The starting design was an 85-residue helical minibinder directed at a DUF1854 domain-containing protein from Halobacteriovoraceae.

Target sequence: MSALQLVDDYKIYMGESHQLTFEQAGKKTEVTIKQCFPWSEPMEFLSLRDEKENEVFLIENLKDLDVLTRLTVEEYLKAAEFVMKVEKVLHIEEDVELREYTVLTEQGKRIFHTKLEDWPEFLPDGSILIEDLAGDIFKIENVNLLDPVSQKNLSPYVH

Starting binder sequence: SSEEEIRRELREAIEKEVKEVEKLIMKGIYEAKDPNLKAEAFEILYEYMKIFELYEAGGDLREVLKMLYENQKKIEKLIEKIKGQ

Predicted complex (target, then binder):
Amino acid sequence: MSALQLVDDYKIYMGESHQLTFEQAGKKTEVTIKQCFPWSEPMEFLSLRDEKENEVFLIENLKDLDVLTRLTVEEYLKAAEFVMKVEKVLHIEEDVELREYTVLTEQGKRIFHTKLEDWPEFLPDGSILIEDLAGDIFKIENVNLLDPVSQKNLSPYVH
Amino acid sequence: SSEEEIRRELREAIEKEVKEVEKLIMKGIYEAKDPNLKAEAFEILYEYMKIFELYEAGGDLREVLKMLYENQKKIEKLIEKIKGQ
Repeated sequence: MSALQLVDDYKIYMGESHQLTFEQAGKKTEVTIKQCFPWSEPMEFLSLRDEKENEVFLIENLKDLDVLTRLTVEEYLKAAEFVMKVEKVLHIEEDVELREYTVLTEQGKRIFHTKLEDWPEFLPDGSILIEDLAGDIFKIENVNLLDPVSQKNLSPYVH
Repeated sequence: SSEEEIRRELREAIEKEVKEVEKLIMKGIYEAKDPNLKAEAFEILYEYMKIFELYEAGGDLREVLKMLYENQKKIEKLIEKIKGQ
């Protein structure tokens, strides 16, 4: 009876909580993906990082993955777009250090935080950018087109 | 060695990315209508080119990659600001 050796075999898949999971040698790690060269080689050198931002695996080229794994990674990258479009502002709360936004985005509900002194940035075209503590950008395309509740929630931070 | 090949590939990728980013920011400078936004774009370009000077001077590739990554967010925010002018 021969033993199958799974040296260097790994799996990348979406876990139960919509968290990307890297599995190798029976060890499962929740990961995020960082594109090392997003403007010149967006499909090369994709770094999988753990919760502490340590690289656990490097995808040298996305096309080297099997079809199902590649589609999973591509869907992750699409959902993790740098600029997240906000459709509604559900709630805004402050404590002594942080402001918490609860929003509805194209990709579902999101909760993010900013420093109290970091206010929404208004652009001349009527859009608003909000950068959270992680550096992710949330964009409101046009504040005047938001539903009345969202506009009311934002009003203390407008102007 | 395979390590040397990987390092060579990384250097090539760094050089290619720097060229693409330079083009991207220069396009943004030409498209920016607000003088303050143009000044911001020039400042970001200057900061980015200092990273490439470290690379050309033989700086540590890990430090160069870290600096490039940290500046990606500034560039992406600049692009959105130019789109929204």

The binder met the target with its first and third helices. Helix 1 lay along the target loop that carries Phe37, Trp39 and Ser40. Helix 3 flanked the same loop and ran on across the target's strands, where its lysines paired with the target's Glu121 and Glu131. All structures and binding effects described here were computed by building and scoring model interfaces, and none was measured. Each mutant was made from the best design so far, called the template, and compared with it.

The first mutant combined Glu17 to Leu, Glu76 to Asp and Glu80 to Tyr. On the target, Glu17 had hydrogen-bonded to Trp39 and Ser40, Glu76 had touched Phe82, and Glu80 had paired with Lys139. The mutant was predicted to bind less avidly than the template and could not be placed reliably. Leucine cannot make the glutamate's hydrogen bonds, although any of the three mutations may have contributed.

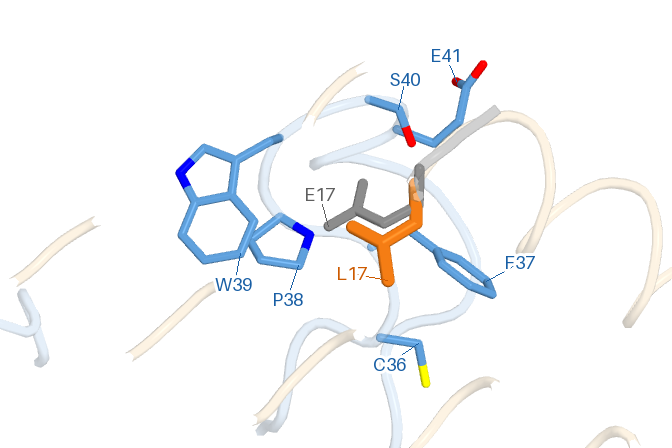
Glu17 to Leu, overlaid on the template's pose near target residues Phe37, Trp39 and Ser40, with the old side chain gray, the new one orange and the target blue. These views use one predicted model apiece and draw its polar contacts as dashes; only those that persist from model to model count as bonds in the text.

Gly84 to Met altered the end of helix 3, where the glycine had made a backbone-to-backbone hydrogen bond with the target's Asp125. Set against the template, this variant was a weaker binder in the prediction. Its position was uncertain, perhaps because a side chain hindered the close approach of the two backbones.

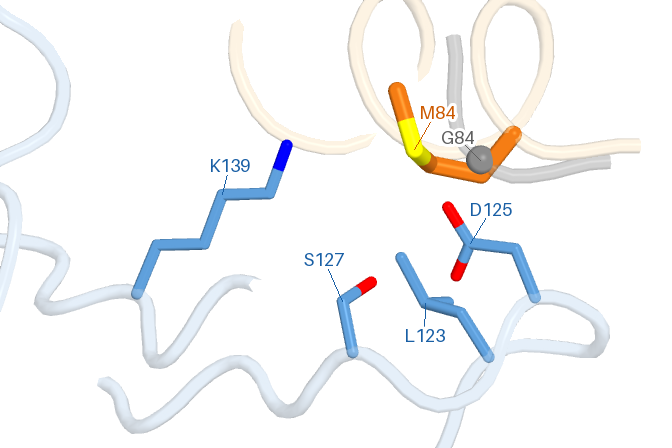
Gly84 to Met beside the target's Leu123, Asp125 and Ser127.

Gly84 to Leu put a branched side chain at the same backbone contact. This variant was computed to be a weaker binder than the template, again without a settled pose. Together, the two single mutants suggested that the site suited glycine's small size or conformational freedom.

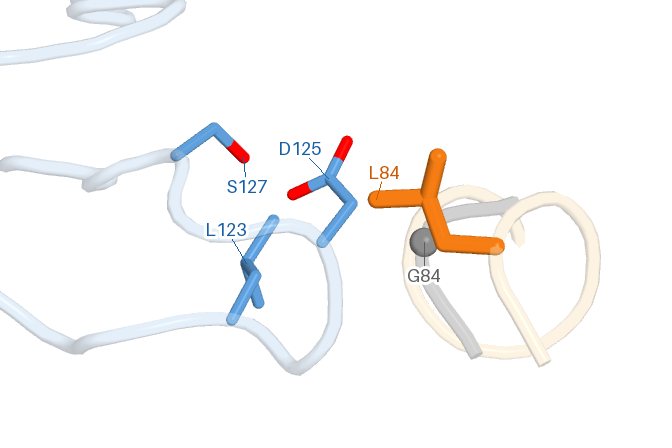
Gly84 to Leu beside the target's Leu123, Asp125 and Ser127.

Leu24 to Arg was paired with Tyr69 to Phe. The leucine had rested against the target's Trp39, and the tyrosine had hydrogen-bonded to its Lys34. The mutant was expected to bind less avidly than the template. No dependable complex emerged, and the effects of losing a nonpolar side chain and a hydroxyl could not be separated.

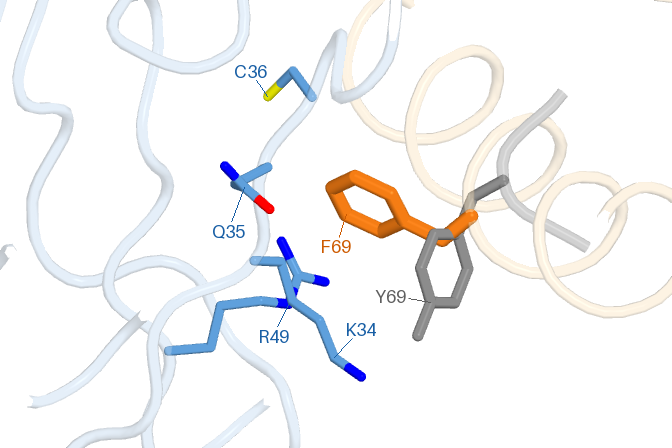
Tyr69 to Phe near the target's Lys34, Cys36 and Arg49.

Glu17 to Leu, Glu20 to Arg and Val21 to Trp changed the face of helix 1 that had cradled the target's Trp39 and Ser40. Compared with the template, the variant was a weaker predicted binder, with no well-defined placement. Lost hydrogen bonds or added bulk against the loop could each have been responsible.

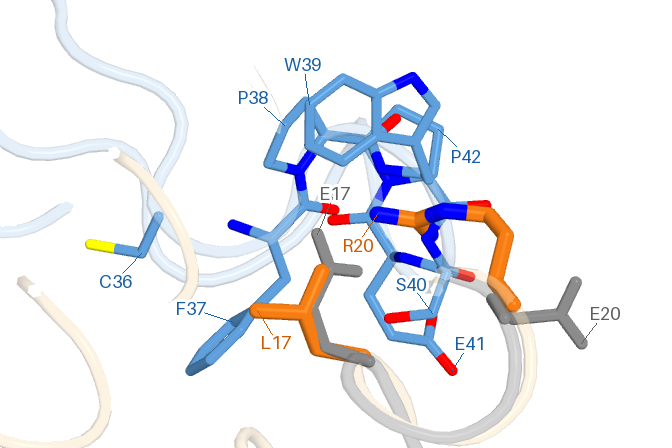
Glu17 to Leu and Glu20 to Arg, overlaid on the template's pose along target residues Cys36 through Pro42.

Glu9 to Phe came with Glu80 to Tyr. Glu9 had only grazed the target's Phe45, whereas Glu80 had lain against its Val83 and Leu129 and paired with its Lys139. This variant was modelled as a weaker binder than the template, and its pose was unresolved. Removal of the salt bridge was one plausible cause.

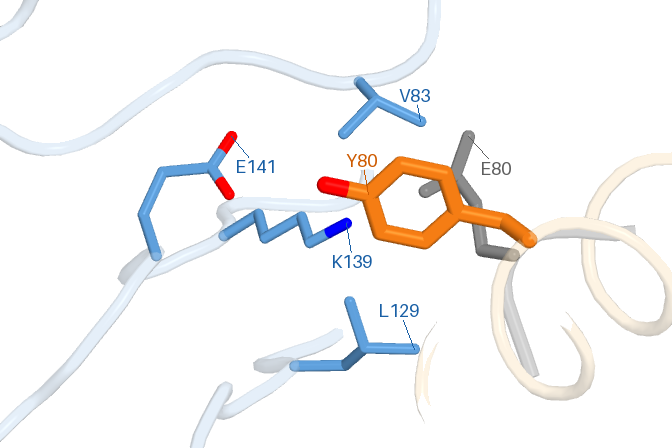
Glu80 to Tyr, overlaid on the template's pose near the target's Val83, Leu129 and Lys139.

Lys16 to Asp and Tyr69 to Phe replaced the partners of the target's Glu41 and Lys34, respectively. The mutant was predicted to bind about as well as the template, which was retained. Asp16 now faced the like charge of Glu41, while Phe69 lay against the target's Lys34, Cys36 and Arg49. Neither original polar contact seemed essential, which cast suspicion on Leu24 to Arg in the earlier pair.

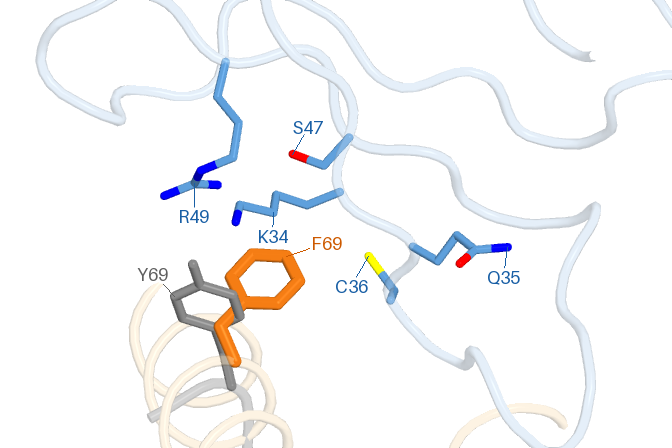
Tyr69 to Phe among the target's Lys34, Cys36, Ser47 and Arg49.

Glu17 to Asn, Lys77 to Ile and Glu80 to Val removed three charges. These residues had engaged, in order, the target's Trp39 loop, its Glu121 and Glu131, and its Lys139. Against the template, the variant was computed to be a weaker binder and had no trustworthy pose. Two salt-bridging side chains were gone, and asparagine may have been too short to reach the loop backbone.

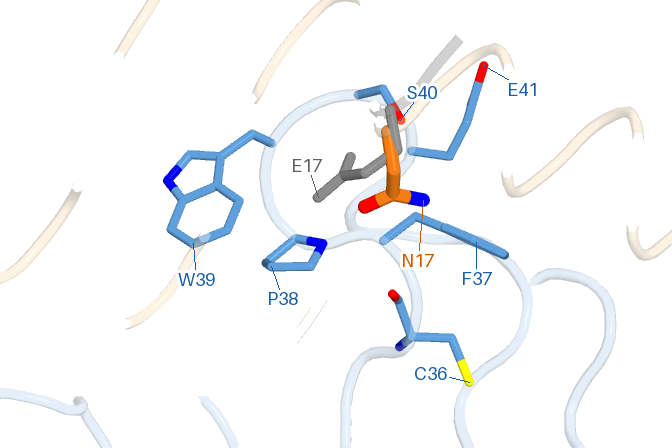
Glu17 to Asn, overlaid on the template's pose near the target's Phe37, Trp39 and Ser40.

Leu65 to Asp and Glu76 to Gln altered residues that had touched the target's Phe37 and Phe82, respectively. The variant was a weaker predicted binder than the template, and its orientation remained doubtful. A carboxylate is costly to bury against a phenyl ring, so Asp65 was the likelier cause, though it was not tested alone.

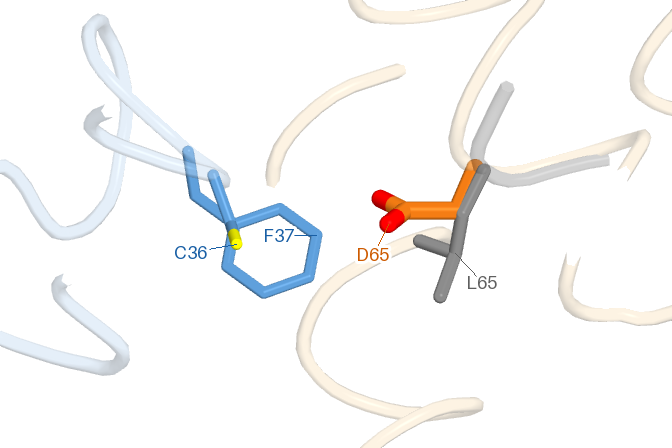
Leu65 to Asp, overlaid on the template's pose beside the target's Cys36 and Phe37.

Ala13 to Trp, Glu76 to Trp and Gly84 to Leu enlarged three interface residues. On the target, the alanine had met Phe37 and Phe45, the glutamate Phe82, and the glycine Asp125. The mutant was expected to bind less avidly than the template. It found no clear seat, and since Leu84 had been unfavorable alone, little could be inferred about the tryptophans.

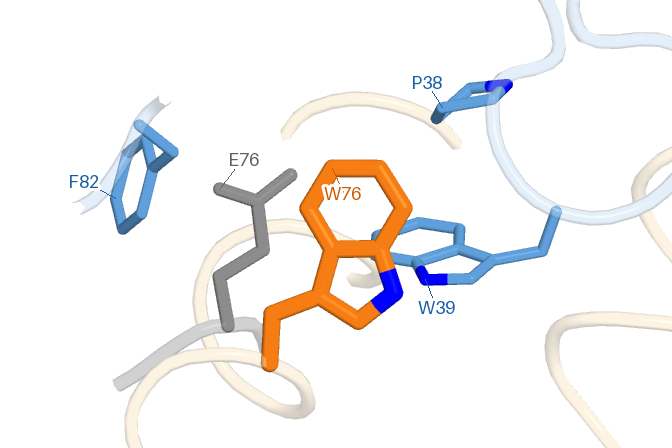
Glu76 to Trp, overlaid on the template's pose near the target's Pro38, Trp39 and Phe82.

Ala13 to Gly and Tyr69 to Glu revisited the alanine beside the target's two phenylalanines and the tyrosine at its Lys34. Set against the template, this variant was a far stronger predicted binder, and it became the new template. Glu69 formed a salt bridge with the target's Arg49, despite lying near its Glu53. Gly13 only brushed the target, while the binder's Glu9 settled against target Phe45. The new ion pair, a closer fit of helix 1, or both may have supplied the gain.

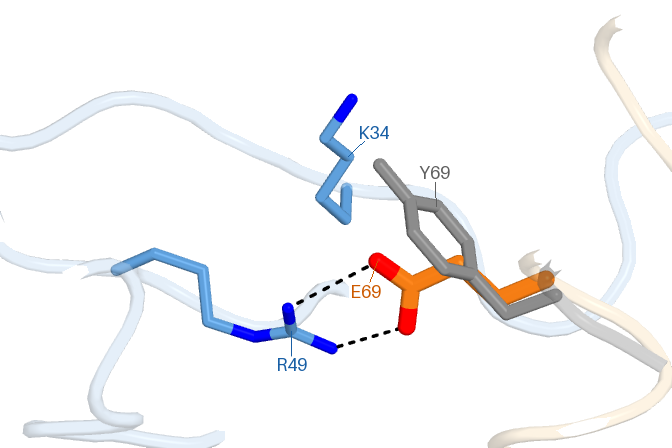
Tyr69 to Glu with the target's Lys34 and Arg49.

Glu9 to Arg, Val18 to Leu and Gln72 to His followed. Glu9 had leaned on the target's Phe45, Val18 had lacked a steady partner, and Gln72 had touched the target's Pro38 and hydrogen-bonded to its Gln35 backbone. The variant was computed to be a stronger binder than the template, and all three mutations were carried forward. Arg9 kept the Phe45 contact and engaged the target's Glu60 through a salt bridge and a hydrogen bond to its backbone. His72 lay against the target's Pro38 and Trp39, while Leu18 made no lasting contact. Charge pairing and ring packing were therefore both plausible contributors.

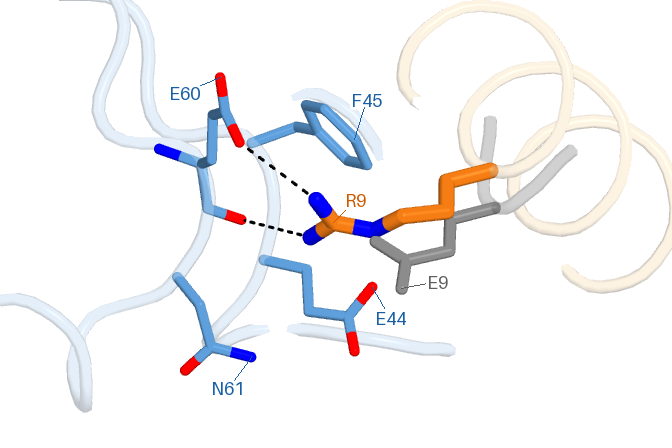
Glu9 to Arg near the target's Glu44, Phe45 and Glu60.

Leu24 to Lys changed one of the side chains bordering the target's Trp39. The mutant was predicted to bind much as the template did and was not adopted. Lysine preserved the contact, probably through its methylene groups, so a positive charge was tolerable here, at least in this background.

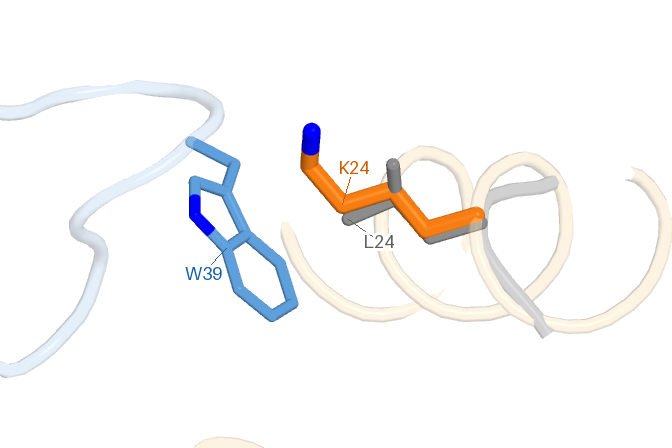
Leu24 to Lys beside the target's Trp39.

Arg9 to Glu reversed the charge facing the target's Glu60, and Val21 to Ile enlarged a neighbor of its Trp39. Relative to the template, the variant was modelled as a far weaker binder. It adopted a different pose in which neither new residue held a steady contact. Repulsion from Glu60 may have contributed, but earlier templates had been seated with Glu9, so crowding by Ile21 could not be excluded.

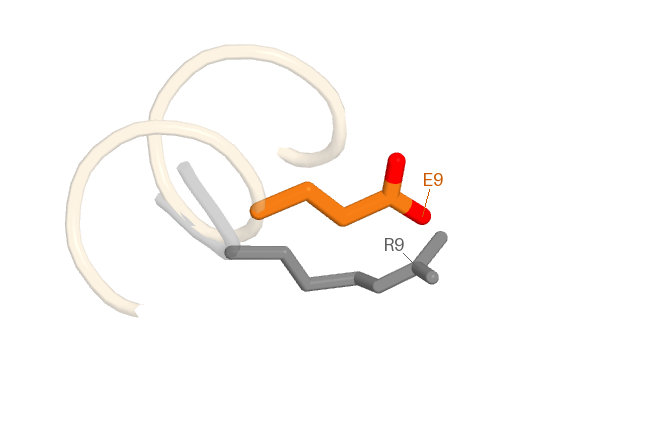
Arg9 to Glu, with the template overlaid on the mutant's pose.

Glu80 to Lys reversed the charge of a residue that had paired with the target's Lys139 and lain across its Val83 and Leu129. This variant was a weaker predicted binder than the template. Lys80 merely skimmed the target's Leu129 and Ile137, and the binder's Lys16 lost its packing against target Glu41. An acid apparently suited this site, consistent with the earlier mutants containing tyrosine or valine there.

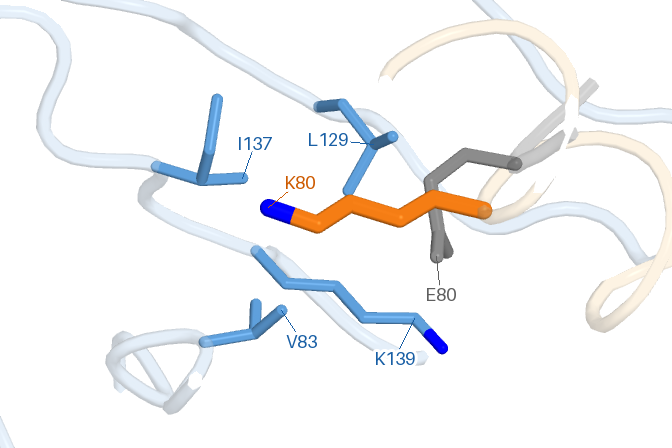
Glu80 to Lys among the target's Val83, Leu129, Ile137 and Lys139.

Arg9 to Ile, Ile75 to Leu and Lys81 to Arg replaced partners of the target's Glu60, Trp39 and Glu121, respectively. The mutant was expected to bind far less avidly than the template. Leu75 and Arg81 preserved their predecessors' contacts, but Ile9 retained only the target's Phe45. The binder's Ser1 also lost a hydrogen bond to Glu60, and its Lys77 a salt bridge to Glu121. The loss of Arg9 was the likeliest cause, although it was not isolated.

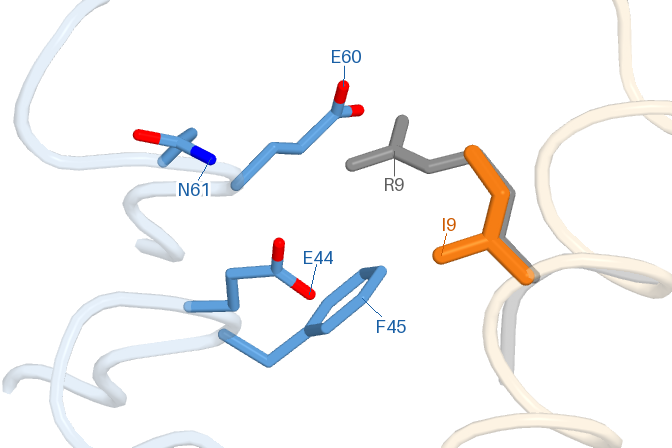
Arg9 to Ile near the target's Glu44, Phe45 and Glu60.

Glu76 to Lys reversed a charge on helix 3, where the glutamate had touched the target's Phe82 without forming an ion pair. Set against the template, the variant was a stronger predicted binder and took its place. Lys76 formed a salt bridge with the target's Asp136, hydrogen-bonded to its Gly135 backbone and lay along its Ile137. Lysine appeared to suit this site through both its amino group and its aliphatic stem.

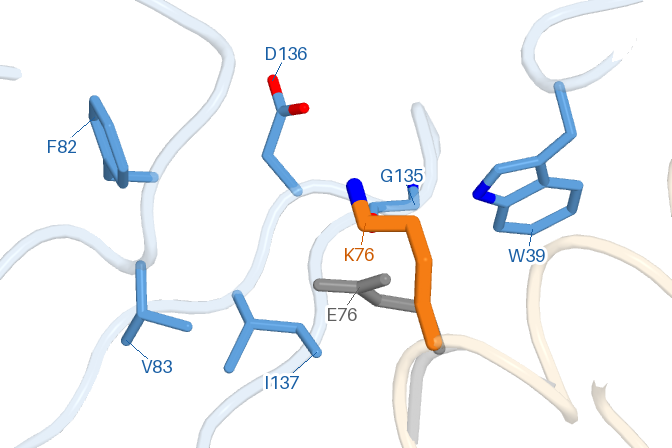
Glu76 to Lys with the target's Phe82, Gly135, Asp136 and Ile137.

Lys76 to Arg kept the positive charge that had engaged the target's Gly135 and Asp136. The variant was computed to be about equal to the template in binding, and lysine was retained. Arg76 lay instead against the target's Trp39, near the like charge of its Lys34. Contact with the indole ring may have offset the lost polar bonds.

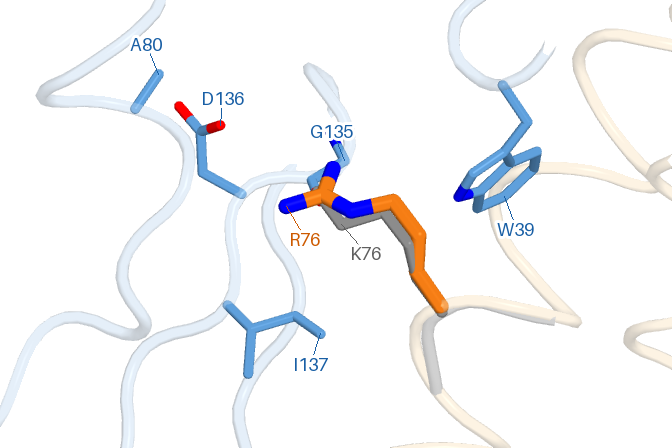
Lys76 to Arg with the target's Trp39, Gly135, Asp136 and Ile137.

The best design thus carried Glu9 to Arg, Ala13 to Gly, Val18 to Leu, Tyr69 to Glu, Gln72 to His and Glu76 to Lys. It was predicted to bind far more strongly than the starting design, through a confidently modelled interface.

Final binder sequence: SSEEEIRRRLREGIEKELKEVEKLIMKGIYEAKDPNLKAEAFEILYEYMKIFELYEAGGDLREVLKMLEENHKKIKKLIEKIKGQ

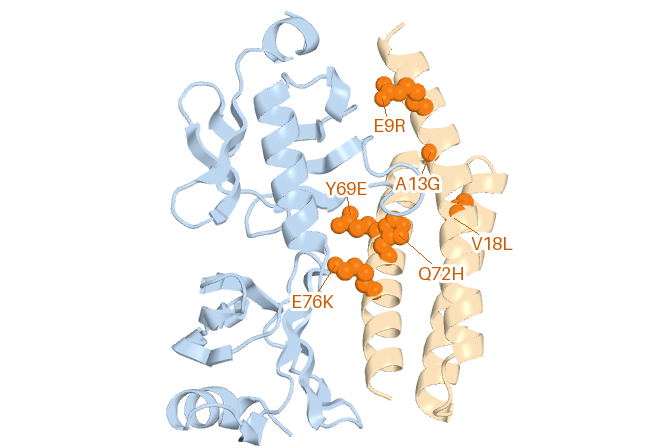
The final complex, with the target pale blue, the binder pale orange and the side chains that differ from the start as orange spheres.

The predictions favored a binder that enclosed the target's aromatic loop in largely nonpolar side chains. The binder's Leu10, Ile14 and Leu65 surrounded target Phe37, and its Val21, Leu24, His72 and Ile75 surrounded target Trp39, while its Glu17 hydrogen-bonded to the loop backbone. Around this core, the favored charges complemented the local target surface: Arg9 for target Glu60, Glu69 for target Arg49, Lys76 for target Asp136, and Lys77 and Lys81 for the acidic patch around target Glu121. Glutamate was also preferred at binder position 80, although its salt bridge to target Lys139 was absent from the final model.

The clearest things to avoid, each shown by single mutations, were a bulky replacement for the binder's Gly84 and a lysine at position 80. Evidence from combined mutations also argued against replacing its Arg9 or Glu17, enlarging position 13 or 21, or placing an acid at position 65. Lysine at 24 and arginine at 76 were tolerated but brought no predicted gain.